# Swap by swap: a nanobody against a MerR family regulator

The target was a MerR family transcriptional regulator from Eubacteriales, possibly a single domain of the protein. Every structure and outcome here was computed, and none was measured in an assay.

Target sequence: MLSIGEFSKICKVSTKTLRYYAEIGLILPSEINPETGYRYYAIEQLETMLLIIRLKSYNFSLEEIKQMIESGELYEEKLYVALTRKREDIRKQLHEQKKRLYQLECDISNLKNGKPIMSYLDDIDVELVDVPKM

Starting nanobody (VHH, 122 residues): QVQLQESGGGSVQAGGSLTLSCAASGYTYSIDLMGWFRQAPGKENEGVAAIIPGNGYATYADSVKGRFTISRDNAKDTVYLRMNSLKPEDTAIYYCASIDKDSDDGGVWDYWGQGTQVTVSS

Residues are numbered sequentially along each chain, without an antibody numbering scheme.

The starting design lay across a helix and the neighboring strands and loops of the target. At the helix, binder Asp32 formed salt bridges with target Arg19 and nearby Arg39, binder Lys101 paired with Glu23, and binder Asn55 hydrogen-bonded to the Ala22 backbone. The binder's Leu33, Ile52, Tyr57 and Thr59 gathered around target Ile32, while its Ala50 and Phe37 rested against target Pro34 and Glu35, respectively. From CDR3, Gly106 and Trp109 hydrogen-bonded to target Tyr38 and the Glu35 backbone.

Each candidate was built on the working design, the best one so far, and compared with it.

## 1. D32N + G107P

D32N + G107P left predicted binding about the same. In CDR1, neutral Asn32 gave up the salt bridges to target Arg19 and Arg39, but lay against the first and hydrogen-bonded to the second. In CDR3, Pro107 pressed on target Gly37 and Tyr38, where glycine had only grazed the surface, and binder Ser103 gained a backbone hydrogen bond to Arg19. The new contacts may have offset the lost charge pairing. Neither swap was kept.

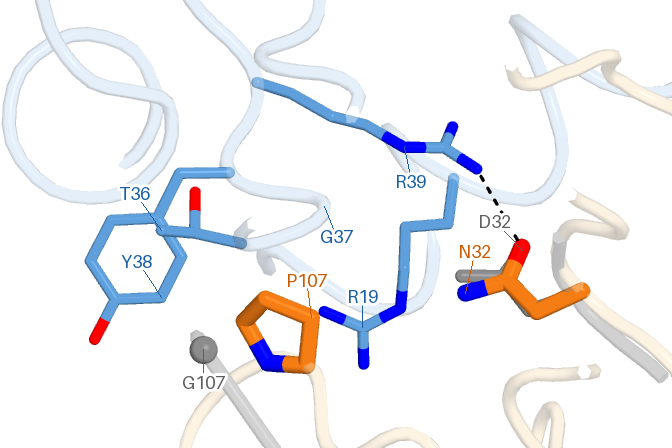
D32N + G107P near target Arg19, Tyr38 and Arg39, with old side chains in gray, new ones in orange and target residues in blue. The close-ups each come from a single predicted structure, whose polar contacts are dashed; the discussion ignores those that don't recur across predictions.

## 2. W109Y

The calculation had no clear preference for or against W109Y. In CDR3, tryptophan had hydrogen-bonded to the backbone of target Glu35, and tyrosine bonded to that of Pro34 instead. Both are aromatic hydrogen-bond donors, and either seemed to suit this loop. The working design kept Trp109.

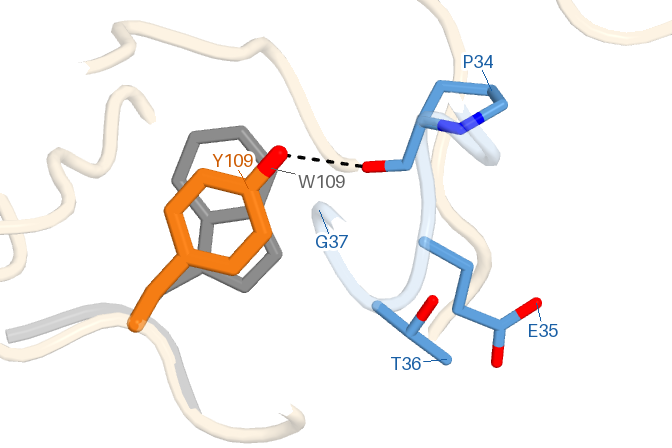
W109Y beside target Pro34, Glu35 and Thr36.

## 3. I52T

I52T was predicted to impair binding. The CDR2 isoleucine had nestled against target Pro29 and Ile32, and the candidate could not be placed with confidence. Threonine keeps the branched shape but is shorter and carries a hydroxyl, so it probably covered this nonpolar patch less well. Ile52 stayed.

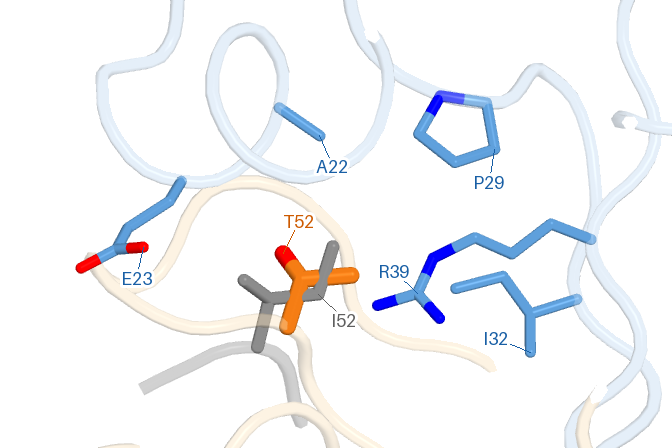
I52T near target Pro29 and Ile32.

## 4. L33E + Y57T

A large predicted loss followed L33E + Y57T. Binder Leu33 had leaned on target Ile32, while binder Tyr57 covered Leu28 and Ile32 and hydrogen-bonded to the Ser30 backbone. No reliable binding arrangement emerged. Either a charge beside nonpolar Ile32 or the removal of a broad ring could have been responsible, and both swaps were dropped.

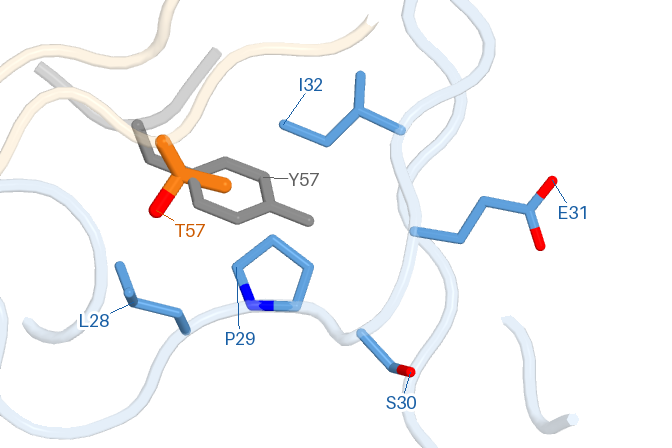
Y57T, laid onto the earlier design's pose, near target Leu28, Ser30 and Ile32.

## 5. I99L

I99L made a poorer predicted binder. Ile99 in CDR3 had only brushed target Thr36 and Gly37, yet its isomer left the placement uncertain. Such light contacts did not explain the result, though the shifted branch may have disturbed the loop itself. Isoleucine was retained.

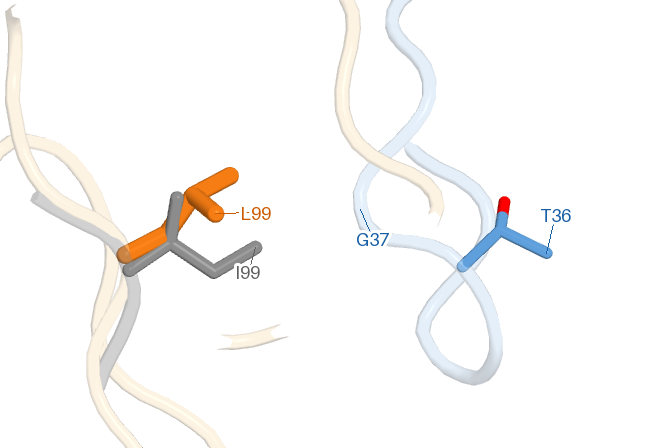
I99L beside target Thr36 and Gly37.

## 6. I52F

The calculation strongly disfavored I52F. Isoleucine's fit against target Pro29 and Ile32 gave way to an unresolved binding mode. Phenylalanine is also hydrophobic, which suggested that shape mattered too: a wide, flat ring may not fit this space. The swap was discarded.

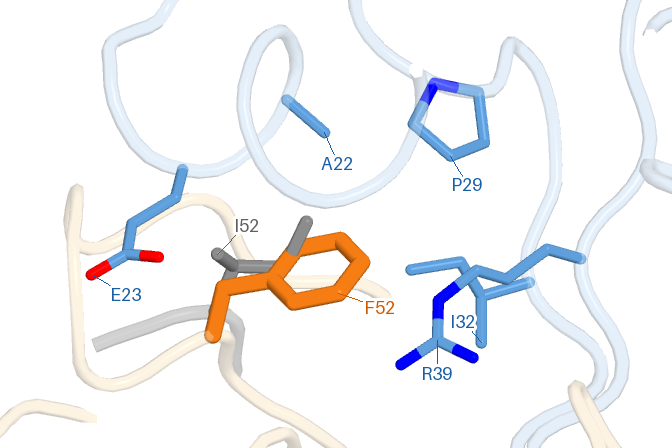
I52F near target Ala22, Pro29 and Ile32.

## 7. I52N

I52N was predicted to impair binding severely, and no dependable model of the complex resulted. Asparagine is close to isoleucine in length, but its amide needs hydrogen-bond partners that the side chains of target Pro29 and Ile32 cannot supply. That mismatch was a likely cause, and Ile52 remained.

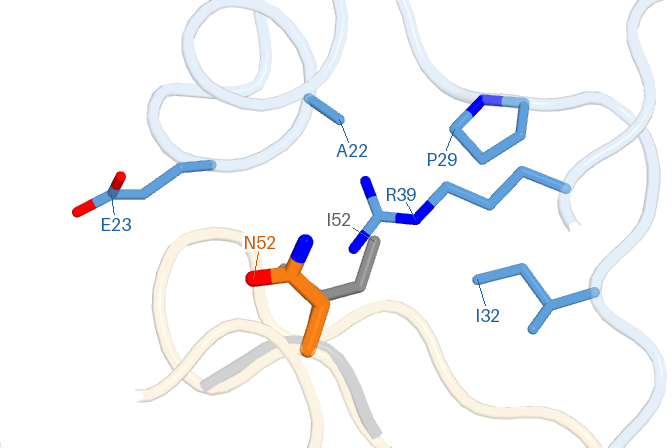
I52N, laid onto the earlier design's pose, near target Pro29 and Ile32.

## 8. G106N

G106N brought a predicted gain. The backbone of binder Gly106 had hydrogen-bonded to target Tyr38, whereas Asn106 only skimmed that residue, so its own contacts did not account for the gain. In the new model, neighboring Gly107 made a backbone hydrogen bond to Tyr38. Replacing a flexible glycine may have settled CDR3 into a useful shape. This candidate became the working design.

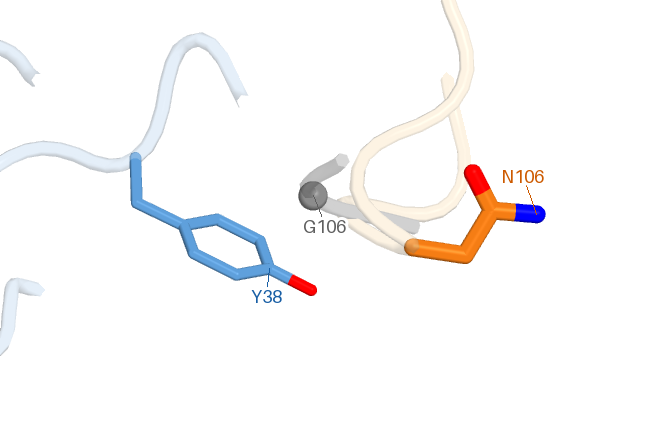
G106N beside target Tyr38.

## 9. L33S + I52W

L33S + I52W produced a much poorer predicted binder, with no trustworthy placement. Binder Leu33 had rested on target Ile32 and Gly37, and binder Ile52 on Pro29 and Ile32. One side chain became small and polar and the other very bulky. Either could have spoiled the fit around Ile32, and neither was carried forward.

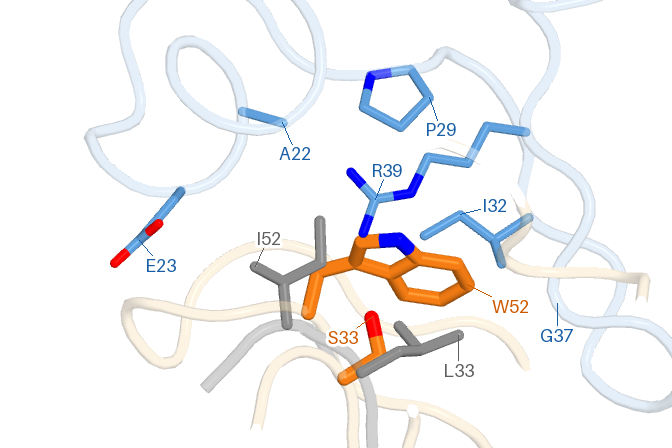
L33S + I52W, laid onto the earlier design's pose, around target Pro29, Ile32 and Gly37.

## 10. D32T + G107L

D32T + G107L was heavily disfavored by the calculation. Binder Asp32 had paired with target Arg19 and Arg39, and Gly107 had supplied the backbone hydrogen bond to Tyr38. The new contacts could not be established. Threonine lacks the charge and leucine might crowd the loop, but since D32N + G107P had been tolerated, neither the charge nor the glycine looked indispensable in itself. The pair was set aside.

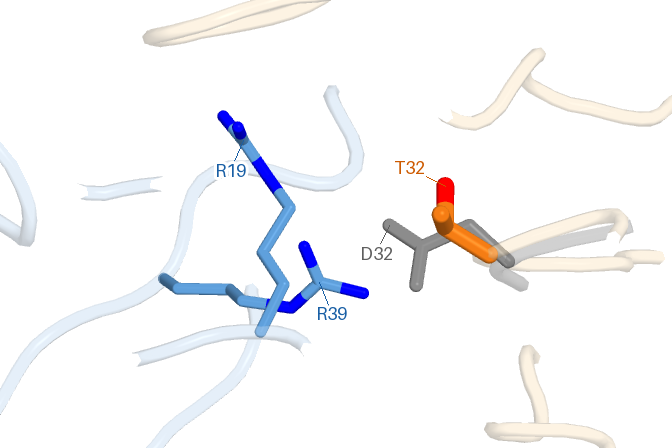
D32T near target Arg19 and Arg39.

## 11. D105R + W109Y

D105R + W109Y was predicted to improve binding. In CDR3, Arg105 replaced a salt bridge to target Arg19 with direct packing, despite the like charges. Arginines can stack their flat ends, which might ease the repulsion. Binder Tyr109 moved the hydrogen bond from the target's Glu35 backbone to that of Pro34, and lay against Pro34 and Thr36.

W109Y alone had made little difference, but that was before Asn106 arrived, so the gain could not be firmly assigned to Arg105. Both swaps entered the working design.

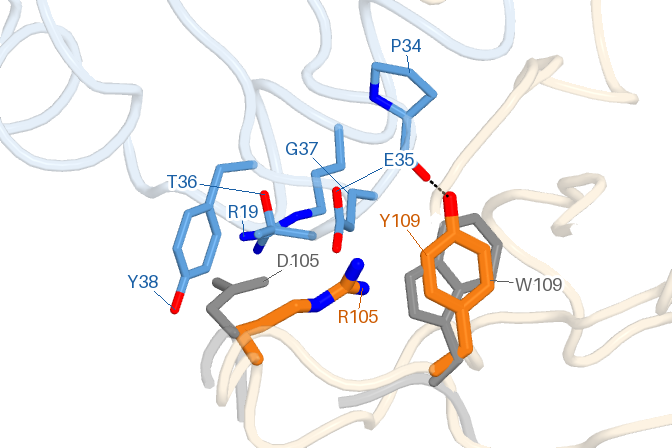
D105R + W109Y near target Arg19, Pro34, Glu35 and Thr36.

## 12. N106G

The reversal N106G gave a predicted loss. Asparagine and glycine both made only glancing contact with target Tyr38, so the contacts again offered no explanation. Asparagine had now been preferred in two backgrounds, consistent with an effect on loop shape, and it stayed.

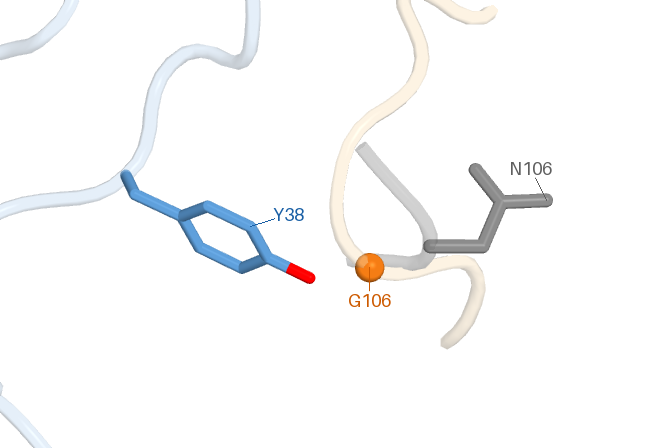
N106G beside target Tyr38.

## 13. N55S

N55S yielded a better predicted binder. The smaller CDR2 residue kept the hydrogen bond to the backbone of target Ala22 and added a backbone-to-backbone bond with Glu23. Binder Ile52 now also reached Ala22, while Leu33 lost its contact with target Gly37. Serine's short side chain may have let the loop sit closer to the helix. It joined the working design.

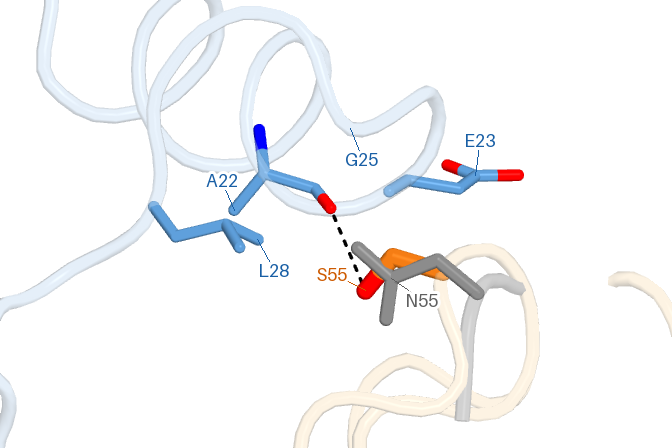
N55S beside target Ala22 and Glu23.

## 14. S55A + Y109Q

With S55A + Y109Q came a steep predicted loss, and the binding mode became uncertain. Binder Ser55 had hydrogen-bonded to target Ala22 and Glu23, and Tyr109 had both bonded to and packed against Pro34. Alanine lacks the hydroxyl, while glutamine can donate a hydrogen bond but offers no ring. Their effects could not be separated, and both were rejected.

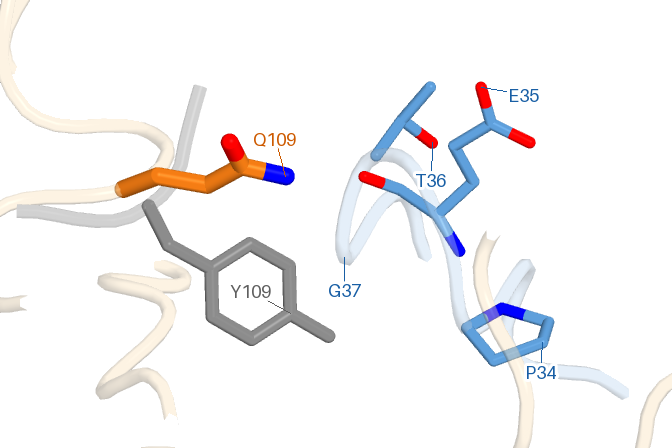
Y109Q, laid onto the earlier design's pose, near target Pro34 and Glu35.

## 15. I52E

I52E was strongly disfavored by the calculation. Binder Ile52 by then touched target Ala22, Pro29, Ile32 and Arg39, and the glutamate version found no convincing position. Although Arg39 offered a possible partner, burying a carboxylate among the nonpolar residues probably cost more than it could repay. The working design was unchanged.

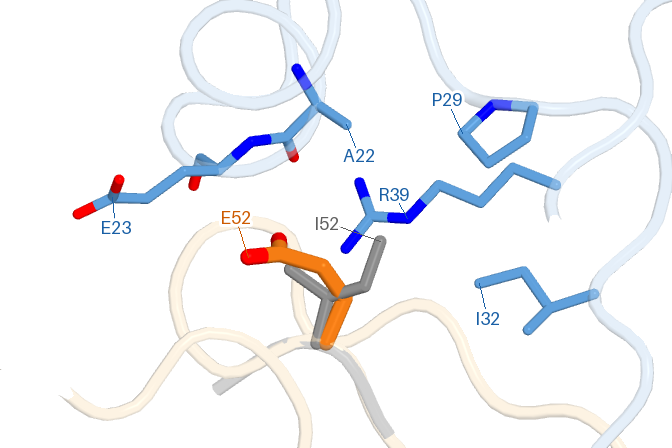
I52E, laid onto the earlier design's pose, among target Ala22, Pro29, Ile32 and Arg39.

## 16. Y109I

Y109I was a far poorer predicted binder. Tyrosine's hydrogen bond and packing at target Pro34 disappeared, and isoleucine held no consistent contact. Elsewhere in CDR3, Arg105 left target Arg19 and Gly107 lost its bond to Tyr38, while Asn106 picked up contacts with both. The position seemed to need the reach and hydrogen-bond donor shared by tyrosine and tryptophan, perhaps to anchor the loop. Tyr109 was kept.

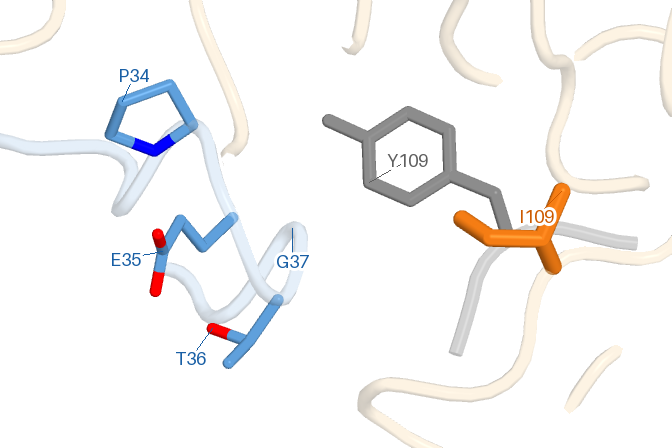
Y109I beside target Pro34, Glu35 and Thr36.

## 17. L33V

L33V was predicted to impair binding sharply. The CDR1 leucine had packed against target Ile32, whereas valine lost that contact and merely grazed Arg39. Valine is nonpolar too but one carbon shorter, so it probably could not span the gap. Leu33 stayed.

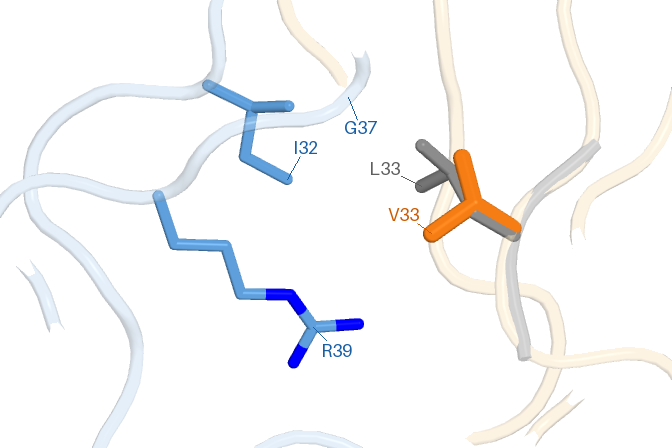
L33V near target Ile32 and Arg39.

## 18. G54R

The calculation disfavored G54R. Glycine in CDR2 had hardly met target Glu23, whereas arginine lay against it and formed a salt bridge, and binder Ser55 also packed there. However, binder Ile52 lost contact with target Ala22 and Pro29. The exposed charge pair apparently did not repay the lost nonpolar packing, and the swap was not adopted.

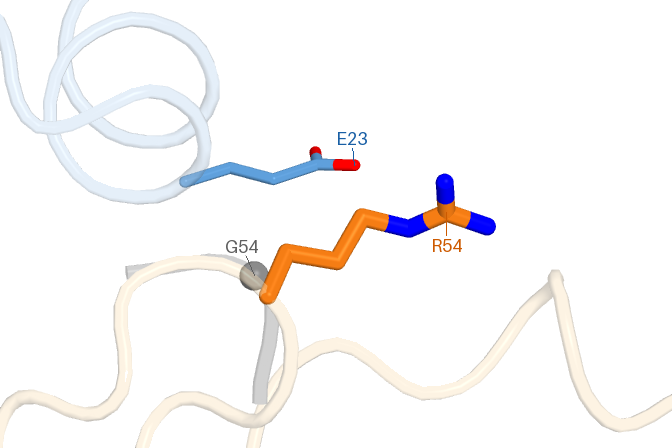
G54R beside target Glu23.

## The resulting design

The best design came from candidate 13 and carried N55S + D105R + G106N + W109Y. It was a far better predicted binder than the start, with a confidently modelled interface.

Final sequence: QVQLQESGGGSVQAGGSLTLSCAASGYTYSIDLMGWFRQAPGKENEGVAAIIPGSGYATYADSVKGRFTISRDNAKDTVYLRMNSLKPEDTAIYYCASIDKDSDRNGVYDYWGQGTQVTVSS

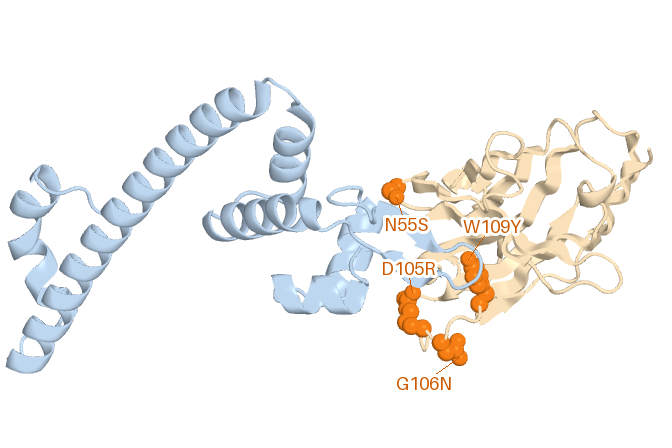
The whole final complex, with the target in pale blue, the binder in pale orange and side chains that differ from the start as orange spheres.

## What this target wants from a binder

The predictions favored closely fitted nonpolar packing around target Ile32. Binder position 52 did best with isoleucine, which beat polar, charged and aromatic replacements, and position 33 appeared to need leucine's reach. Binder Tyr57 and Thr59 completed this cluster and hydrogen-bonded to the target backbone, though neither was tested alone.

Around the edges, the calculation preferred a small hydrogen-bonding serine at binder position 55, against the target helix, and an aromatic donor, tyrosine or tryptophan, at 109, against the Pro34 loop. Asparagine at 106 and isoleucine at 99 were favored for reasons their contacts did not reveal. Binder Asp32 and Lys101 kept their salt bridges in the final model, while Arg105 was favored together with Tyr109 despite facing target Arg19.

The changes to avoid, by these predictions, were shortening, enlarging or adding polarity to the side chains around target Ile32, removing the aromatic donor at binder position 109, and adding a salt bridge at the expense of the central packing.